# Mutating an antibody Fv against ribosomal protein uL23

The target is large ribosomal subunit protein uL23: MFRRQKEKTGLEALYLGNSKWKSAPRRNKLDHYAIIKFPLTTESAMKKIEDNNTLVFIVDVQANKHQITQAVKKLYDMDVAKVNTLIRPDEEKQAYVQLAPDYDALDVANKIGII

The starting Fv, numbered sequentially along its heavy (H:) and light (L:) chains: VH: QVQLPESGPRLVKPSETLSLTCSVSGELVDIGNNLYTWIRQHPGKGLEWIGNIGALGYTNYSPSLKTRLTISIDTSKNQFYLRLNSATAADTAVYYCARIKNKFGRGSSSDRKEIVWGQGTTVTVSS VL: DIVMTQSPLSLPVTPGEPASISCRSSQSLQLRNGNNDLDWYLQKPGQSPQLLIYLASNRSSGVPDRFSGSGSGTYFTLKISRVEAEDVGVYYCMQSLRRPYTFGQGTKVEIK

Predicted structure:
Amino acid sequence: MFRRQKEKTGLEALYLGNSKWKSAPRRNKLDHYAIIKFPLTTESAMKKIEDNNTLVFIVDVQANKHQITQAVKKLYDMDVAKVNTLIRPDEEKQAYVQLAPDYDALDVANKIGII
Amino acid sequence: QVQLPESGPRLVKPSETLSLTCSVSGELVDIGNNLYTWIRQHPGKGLEWIGNIGALGYTNYSPSLKTRLTISIDTSKNQFYLRLNSATAADTAVYYCARIKNKFGRGSSSDRKEIVWGQGTTVTVSS
Amino acid sequence: DIVMTQSPLSLPVTPGEPASISCRSSQSLQLRNGNNDLDWYLQKPGQSPQLLIYLASNRSSGVPDRFSGSGSGTYFTLKISRVEAEDVGVYYCMQSLRRPYTFGQGTKVEIK
């Protein structure tokens, strides 16, 4: 199980870990969870939300920027201005998803439960 | 039509764990778009937000309850849960589950919010 | 915590007349995009709360147009243009800007 900024998440979510992203029969509406794994809420990720209108996610290492953009649009029904990615030392892919200017990333983060 | 019936024991002894289940019917659980929320109402008092789970499994808890509180979700059962350890008489309340859906339109004036509440279940903590 | 203060706490009304409830927050509820994270709920006797107004001024689906919300920053108002018998219950404002999300004390609206 990949650990987030805070050690504590929902017990059932943590118990199920990445396995709930593999649960194909109940995932028709949730197919984009195969690409977007979980948000980061580290201090630096919070700074990106506040300063750069940007949400930070751990994503499928094989996802390209277009796939990440489409996944965010499908999950949250909002426009993405730009995506940048990097590969972390632990070999996970980290995505910086900058929202279009007419969205407020801090508000979005609050409303989707990141913060 | 979406419904969120709460279930669980109506009487809890002090020091035991208060455990409730919210069963989601009429739609599949969607932890990307939806916040699955617990709210309570003490006797003769107003509403108190307890916490939620959403954002790909990320949880947020009321600071006053955080050390005793666990909210979790099981997508295969289409249910989410409340566990409140070390119950006291002060935890006696009507407990509601709710599902909040936020949609982000183009421009701030197009934002939409929808909420579905459960019917509420009364939990009494006493010896 | 953001404290939400409602006024009045009790509001006897005559059917057909207007009614107004105010809500004040201890901090601004305004976001950078201009929205205010302020909701209004009605809890009718024996029922769960129901959403009337979200983001200060938007009516929830199915809510009659006699309900309107206004305000920004720290002061908000819910108005009912002509009260009907079905409008009785306790009205709550709620902020969802900062956790913990907090409710006002409630305003009990009843027919006099």
């Amino acid at each position: 199980m990949f650990r987030r900024q805070k050690e504590k998440t929902g017990l059932e979510a943590l118990y199920l870990g990445n396995s709930k992203w593999k649960s194909a029969p109940r995932r028709n509406k949730l197919d984009h969870y195969a690409i977007i794994k979980f948000p980061l809420t580290t201090e630096s990720a919070m700074k990106k939300i506040e300063d750069n209108n940007t949400l930070v996610f751990i994503v499928d290492v094989q996802a390209n920027k277009h796939q990440i953009t489409q996944a965010v649009k499908k999950l949250y029904d909002m426009d993405v201005a730009k995506v940048n990615t990097l590969i972390r030392p632990d070999e996970e892919k980290q995505a910086y998803v900058q929202l279009a200017p007419d969205y407020d990333a801090l508000d979005v983060a609050n409303k989707i439960g990141i913060i | 039509q979406v419904q969120l019936p709460e279930s669980g024991p109506r009487l809890v002894k002090p020091s035991e764990t208060l455990s409730l289940t919210c069963s989601v019917s009429g739609e599949l659980v969607d932890i990307g778009n939806n916040l699955y929320t617990w709210i309570r109402q003490h006797p003769g008092k107003g509403l108190e937000w307890i916490g939620n789970i959403g954002a790909l499994g990320y949880t947020n808890y009321s600071p006053s309850l955080k050390t005793r509180l666990t909210i979790s979700i099981d997508t295969s059962k289409n249910q989410f849960y409340l566990r409140l350890n070390s119950a006291t008489a002060a935890d006696t309340a009507v407990y509601y589950c709710a599902r909040i859906k936020n949609k982000f339109g183009r421009g701030s004036s197009s934002d939409r919010k929808e909420i579905v509440w459960g019917q509420g279940t009364t939990v009494t903590v006493s010896s | 915590d953001i404290v939400m203060t409602q006024s009045p706490l009790s509001l006897p009304v005559t059917p057909g007349e207007p009614a107004s409830i105010s809500c004040r927050s201890s901090q601004s509820l305004q976001l950078r995009n201009g929205n205010n994270d302020l909701d209004w709920y009605l809890q009718k006797p024996g029922q769960s709360p129901q959403l009337l107004i979200y983001l200060a001024s938007n009516r929830s689906s199915g809510v009659p147009d006699r309900f309107s919300g206004s305000g920004s920053g720290t002061y908000f108002t819910l108005k009912i243009s002509r009260v009907e018998a079905e409008d009785v219950g306790v009205y709550y404002c709620m902020q969802s800007l900062r956790r913990p999300y907090t409710f006002g004390q409630g305003t009990k609206v009843e027919i006099k």

Structures and outcomes here are computed rather than measured, with each mutation judged by how a structure prediction model scores the interface.

## H:I31F

H:I31F makes no real difference to the score, so the starting design remains the reference, the best so far. H:Ile31 only grazes target Tyr33, and in a shifted pose the larger phenylalanine merely grazes target Tyr76.

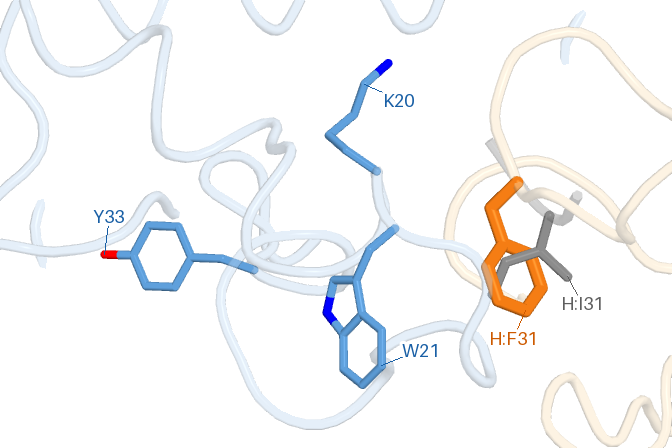
H:I31F with target Lys20, Trp21 and Tyr33, showing the old side chain in gray, the new in orange and target residues in blue. Only one of the repeated predictions is pictured each time, with dashes for its possible hydrogen bonds; the discussion ignores those that don't recur across predictions.

## H:G105L, H:R106I and H:S108G

The mutant combining H:G105L, H:R106I and H:S108G is inferior by the score and is dropped. H:Arg106 loses its salt bridge to target Asp79, the new hydrophobic side chains only skim the surface, and position 108 has no stable contact either way. No single mutation can be blamed.

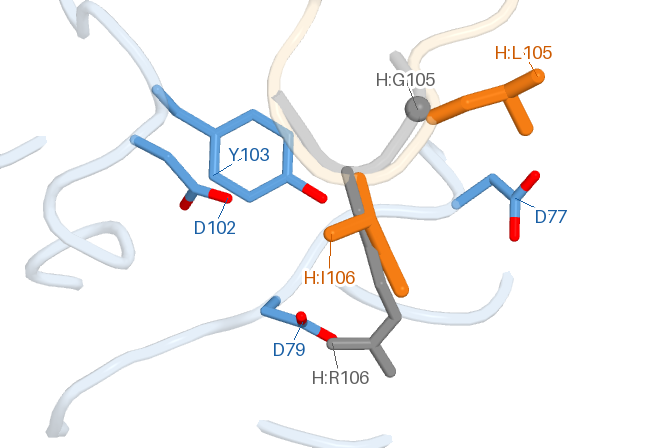
H:R106I and H:G105L with target Asp77, Asp79, Asp102 and Tyr103.

## H:Y58G and L:R32Y

Together, H:Y58G and L:R32Y score level with the reference, and neither is kept. Glycine gives up H:Tyr58's hydrogen bond to target Thr41 and its packing against Thr41 and Ile114. Meanwhile, L:Tyr32 settles against target Asp102, Tyr103, Asp104 and Asp107, replacing an arginine that hardly made contact. Gain and loss may cancel.

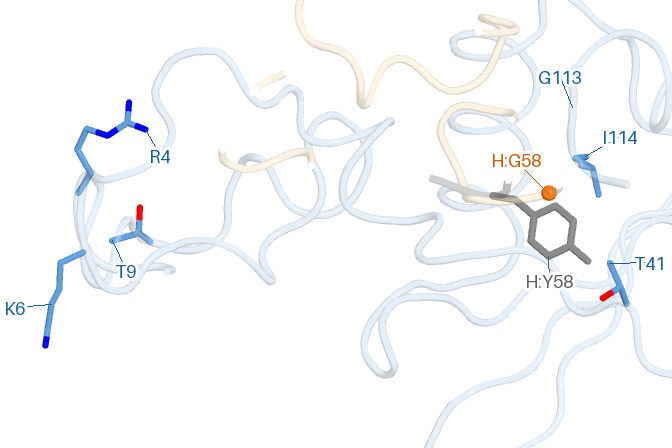
H:Y58G with target Thr41, Gly113 and Ile114.

## L:L31I and L:D37N

Pairing L:L31I with L:D37N proves superior by the score, and this mutant becomes the reference. L:Asp37 formed a salt bridge with target Lys111 but sat near the negative target Asp107. Neutral asparagine hydrogen-bonds to both, while L:Ile31 rests against Asp107 as leucine did. Relief of repulsion is a plausible explanation, though neither mutation is tested alone.

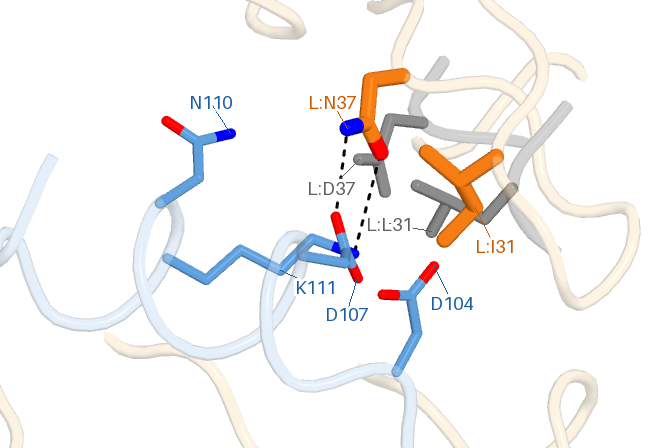
L:D37N and L:L31I with target Asp104, Asp107, Asn110 and Lys111.

## H:E27Q, H:N33V and H:Y58F

With H:E27Q, H:N33V and H:Y58F, the score holds steady and the reference stands. Position 27 stays out of contact. H:Val33 trades a hydrogen bond to target Leu75's backbone for packing, and H:Phe58 still leans on target Thr41 but lacks the hydroxyl that bonded to it.

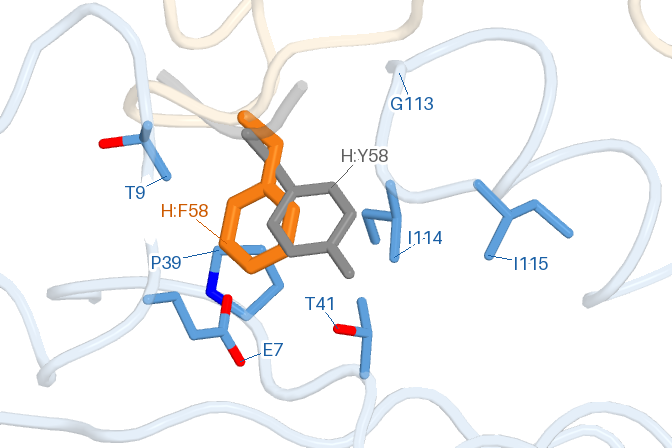
H:Y58F with target Pro39, Thr41 and Ile114.

## H:G57S

H:G57S is inferior by the score and is discarded. The glycine brushed target Tyr15, Gly17 and Asn18, whereas serine finds no lasting partner. The pose moves, and hydrogen bonds from H:Asn33 to target Leu75 and from H:Tyr58 to target Thr41 disappear, so the cost may be indirect.

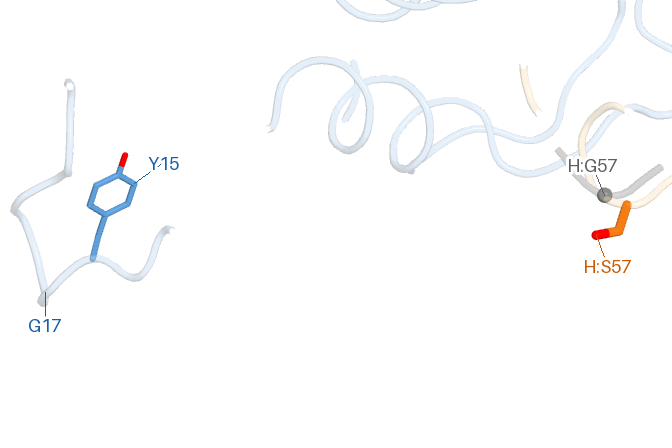
H:G57S with target Tyr15 and Gly17.

## H:G57S, L:L97V and L:Y101F

Combining H:G57S, L:L97V and L:Y101F roughly ties the reference, which stays. H:Ser57 again lacks a partner, and L:Val97 grazes target Asn110 as leucine did. L:Phe101 keeps its ring against Asn110 but loses the hydrogen bond. These contacts do not explain why serine is tolerated this time.

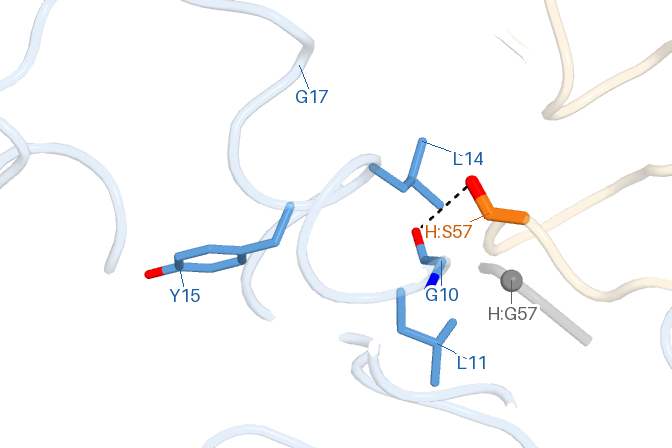
H:G57S with target Leu14, Tyr15 and Gly17.

## H:L28I

The score is indifferent to H:L28I, which is not kept. Leucine lightly touched target Gln5 and Lys6, and its isomer just reaches Gln5, so little seems at stake.

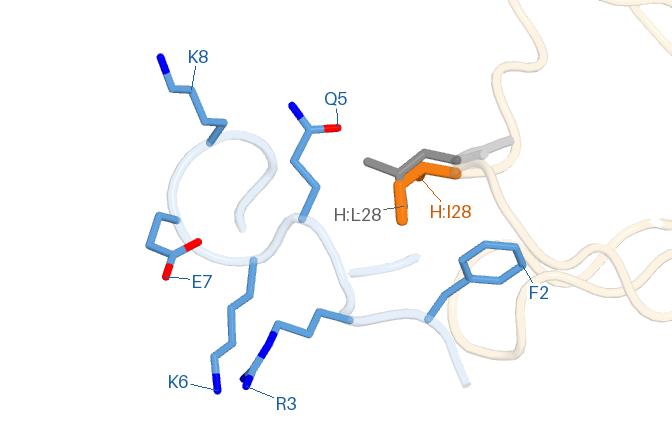
H:L28I with target Gln5 and Lys6.

## H:G107S

H:G107S scores on a par with the reference and is set aside. Glycine and serine both make only glancing contact with target Asp102, and the added hydroxyl gains no hydrogen bond to the target.

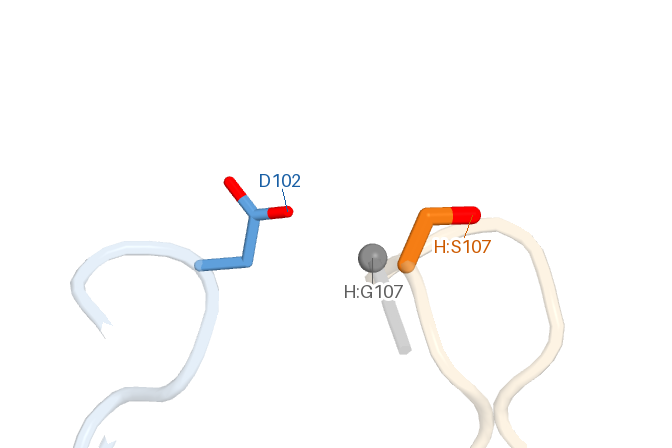
H:G107S with target Asp102, the old binder overlaid on the new pose.

## L:N37R, L:L55Y and L:Y101S

The mutant carrying L:N37R, L:L55Y and L:Y101S is far inferior by the score and is rejected. L:Arg37 bonds to target Asn110 in place of Asp107 and Lys111. L:Ser101 loses tyrosine's packing and hydrogen bond with target Asn110, and L:Tyr55 loses leucine's faint touch on target Lys111. Disrupting this cluster on the target's helix probably explains the fall, although each mutation's share is unknown.

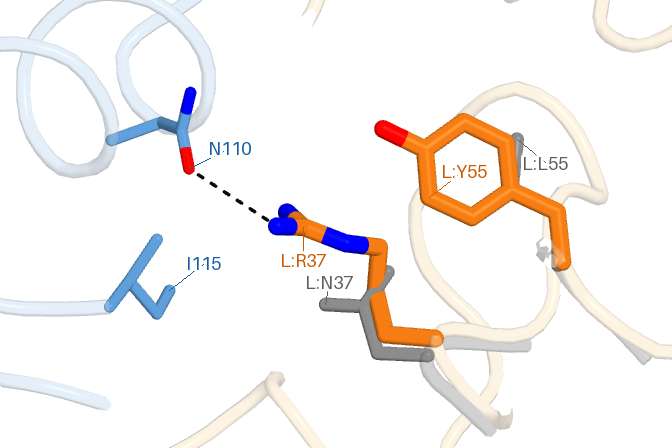
L:N37R and L:L55Y with target Asn110 and Ile115, the old binder overlaid on the new pose.

## H:N33F and L:L97I

H:N33F plus L:L97I leaves the score about where it was, so neither carries forward. H:Phe33 lies across target Leu75, Tyr76 and Asp77 but forfeits asparagine's hydrogen bond to the Leu75 backbone, possibly an even trade. L:Ile97 stays at the fringe of target Asn110.

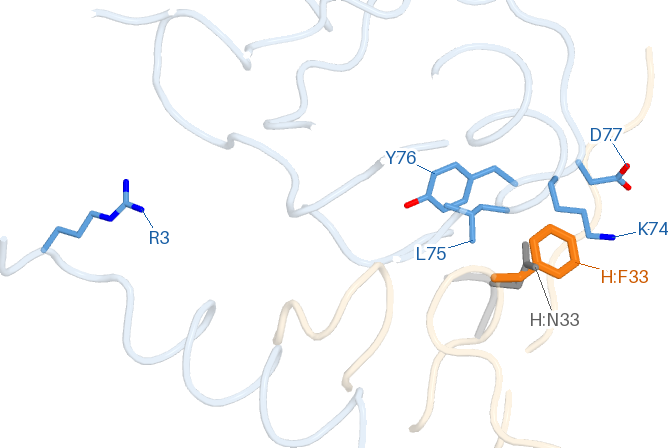
H:N33F with target Leu75, Tyr76 and Asp77.

## H:G32A and H:G107N

No clear change in score follows H:G32A and H:G107N, and the reference holds. The methyl of H:Ala32 firms up a marginal contact with target Leu75, while H:Asn107 loses a marginal one with target Asp102.

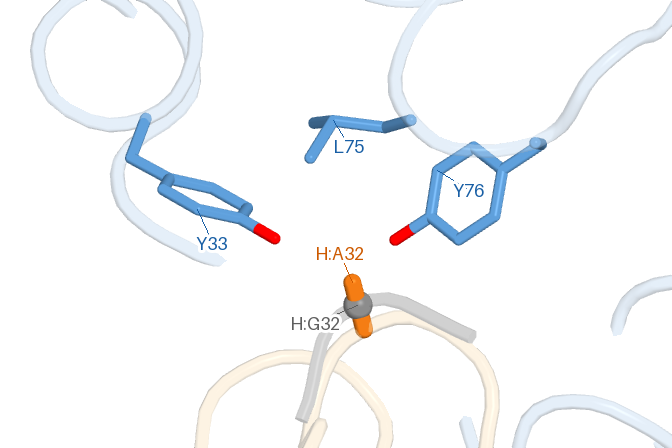
H:G32A with target Tyr33, Leu75 and Tyr76.

## H:N60F and H:R106E

H:N60F with H:R106E is comparable to the reference by the score and is not adopted. H:Phe60 exchanges a hydrogen bond to target Gly113's backbone for hydrophobic contact with Ile114 and Ile115. H:Glu106 turns the salt bridge with target Asp79 into a meeting of like charges. Either that bridge matters little or the new packing compensates.

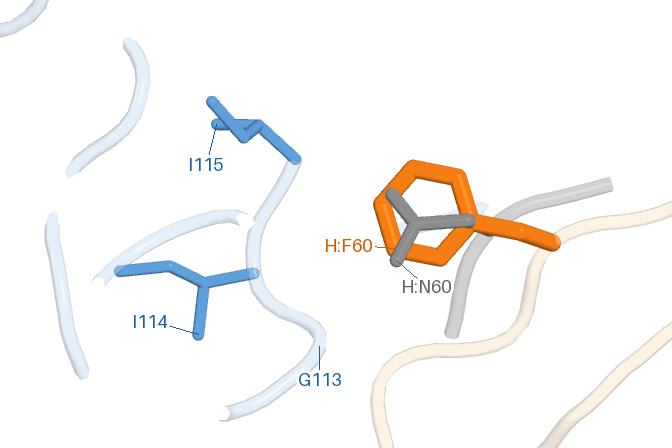
H:N60F with target Gly113, Ile114 and Ile115.

## L:S96Q

L:S96Q is neutral by the score and is left behind. Both residues hydrogen-bond to target Asn110 through their own backbone, which may be why the side chain matters so little.

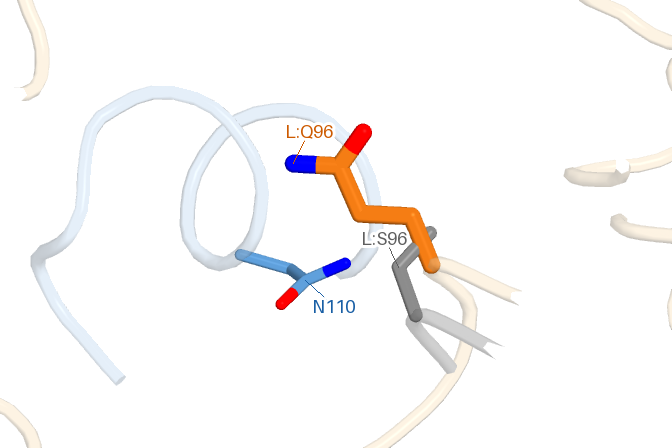
L:S96Q with target Asn110.

## H:Y58I

By the score, H:Y58I is superior, and it joins the reference. Isoleucine gives up tyrosine's hydrogen bond to target Thr41 and contact with Asn18, yet still nestles against Pro39, Thr41 and Ile114. As the pose adjusts, H:Leu56 also gains packing against target Pro39. A compact, branched side chain seems to suit this patch: neither glycine nor phenylalanine brought a gain, though both came with other mutations.

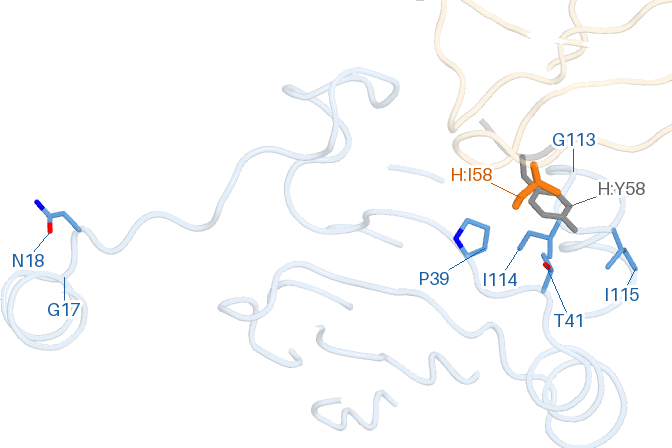
H:Y58I with target Asn18, Pro39, Thr41 and Ile114.

## H:L28S

H:L28S scores much like the new reference and is not retained. Neither leucine nor serine holds a contact with the target, and some rearranged bonds elsewhere have no evident net effect.

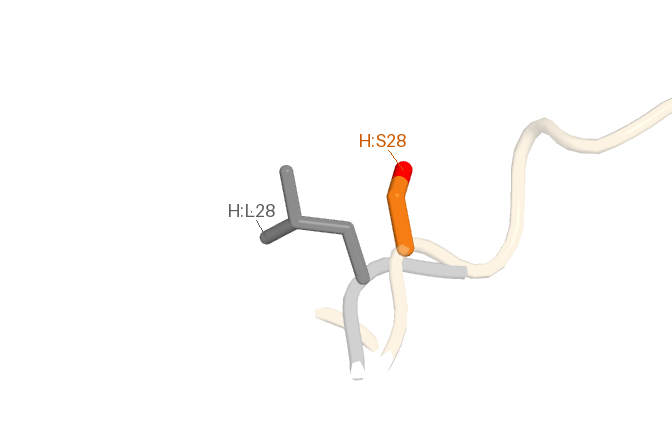
H:L28S, the old binder overlaid on the new pose, with no target residue near enough to draw.

## H:G32T, H:L56F and L:N33T

Introducing H:G32T, H:L56F and L:N33T gives a mutant that is superior by the score and becomes the reference. H:Phe56 keeps leucine's contacts with target Ile36, Phe38 and Pro39, leaves Tyr33, and adds Lys37, Phe57 and Ile114. H:Thr32 presses against target Tyr76, replacing a backbone hydrogen bond. L:Thr33 fits against target Asp102, Tyr103 and Asp104, where asparagine scarcely reached Asp102. Broader packing is the likely benefit, but the credit cannot be divided.

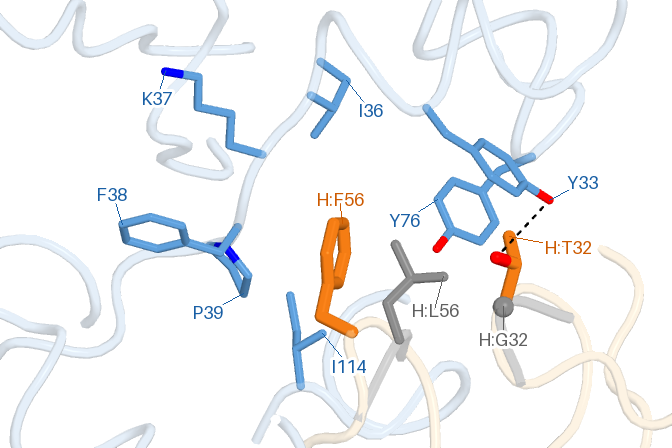
H:L56F and H:G32T with target Ile36, Phe38, Pro39, Tyr76 and Ile114, the old binder overlaid on the new pose.

## The final design

The best design carries H:G32T, H:L56F, H:Y58I, L:L31I, L:N33T and L:D37N. It is far superior to the start by the score, and its interface is predicted with confidence.

Its sequence: VH: QVQLPESGPRLVKPSETLSLTCSVSGELVDITNNLYTWIRQHPGKGLEWIGNIGAFGITNYSPSLKTRLTISIDTSKNQFYLRLNSATAADTAVYYCARIKNKFGRGSSSDRKEIVWGQGTTVTVSS VL: DIVMTQSPLSLPVTPGEPASISCRSSQSLQIRTGNNNLDWYLQKPGQSPQLLIYLASNRSSGVPDRFSGSGSGTYFTLKISRVEAEDVGVYYCMQSLRRPYTFGQGTKVEIK

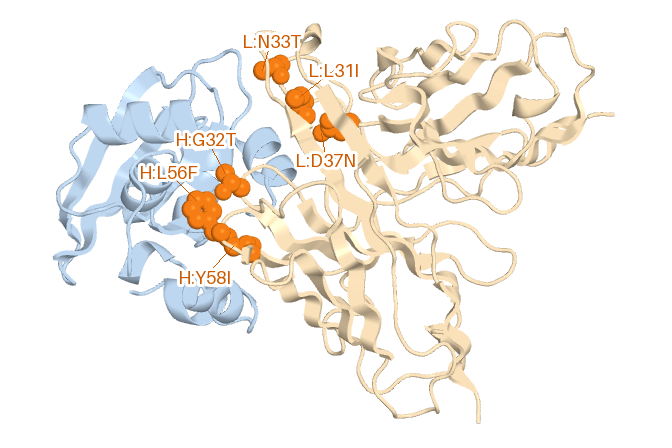
The final complex, with the target pale blue, the binder pale orange and side chains that differ from the start as orange spheres.

## What uL23 wants from a binder

The predictions favor hydrophobic packing around target Phe38, Pro39 and Ile114, supplied by aromatic H:Phe56 and branched H:Ile58. Only the isoleucine's benefit is isolated. Small branched residues accompany the gains: H:Thr32 against target Tyr76, and L:Ile31 and L:Thr33 around target Asp104.

Along the target's helix, they favor a neutral amide, L:Asn37, between target Asp107 and Lys111, and an aromatic ring such as L:Tyr101 against target Asn110. H:Phe104 sits among target Met78, Tyr103, Val108, Lys111 and Ile112, while H:Ala55, H:Asn102 and L:Arg99 hydrogen-bond to the target's backbone. These look like anchors, although no mutant tests them.

The predictions argue against serine alone in place of H:Gly57 and, less certainly, against a charge replacing L:Asn37, removal of the L:Tyr101 ring, or hydrophobic replacement of H:Gly105 and H:Arg106 together. Mutating peripheral residues such as H:Leu28 and H:Gly107 offers little predicted gain.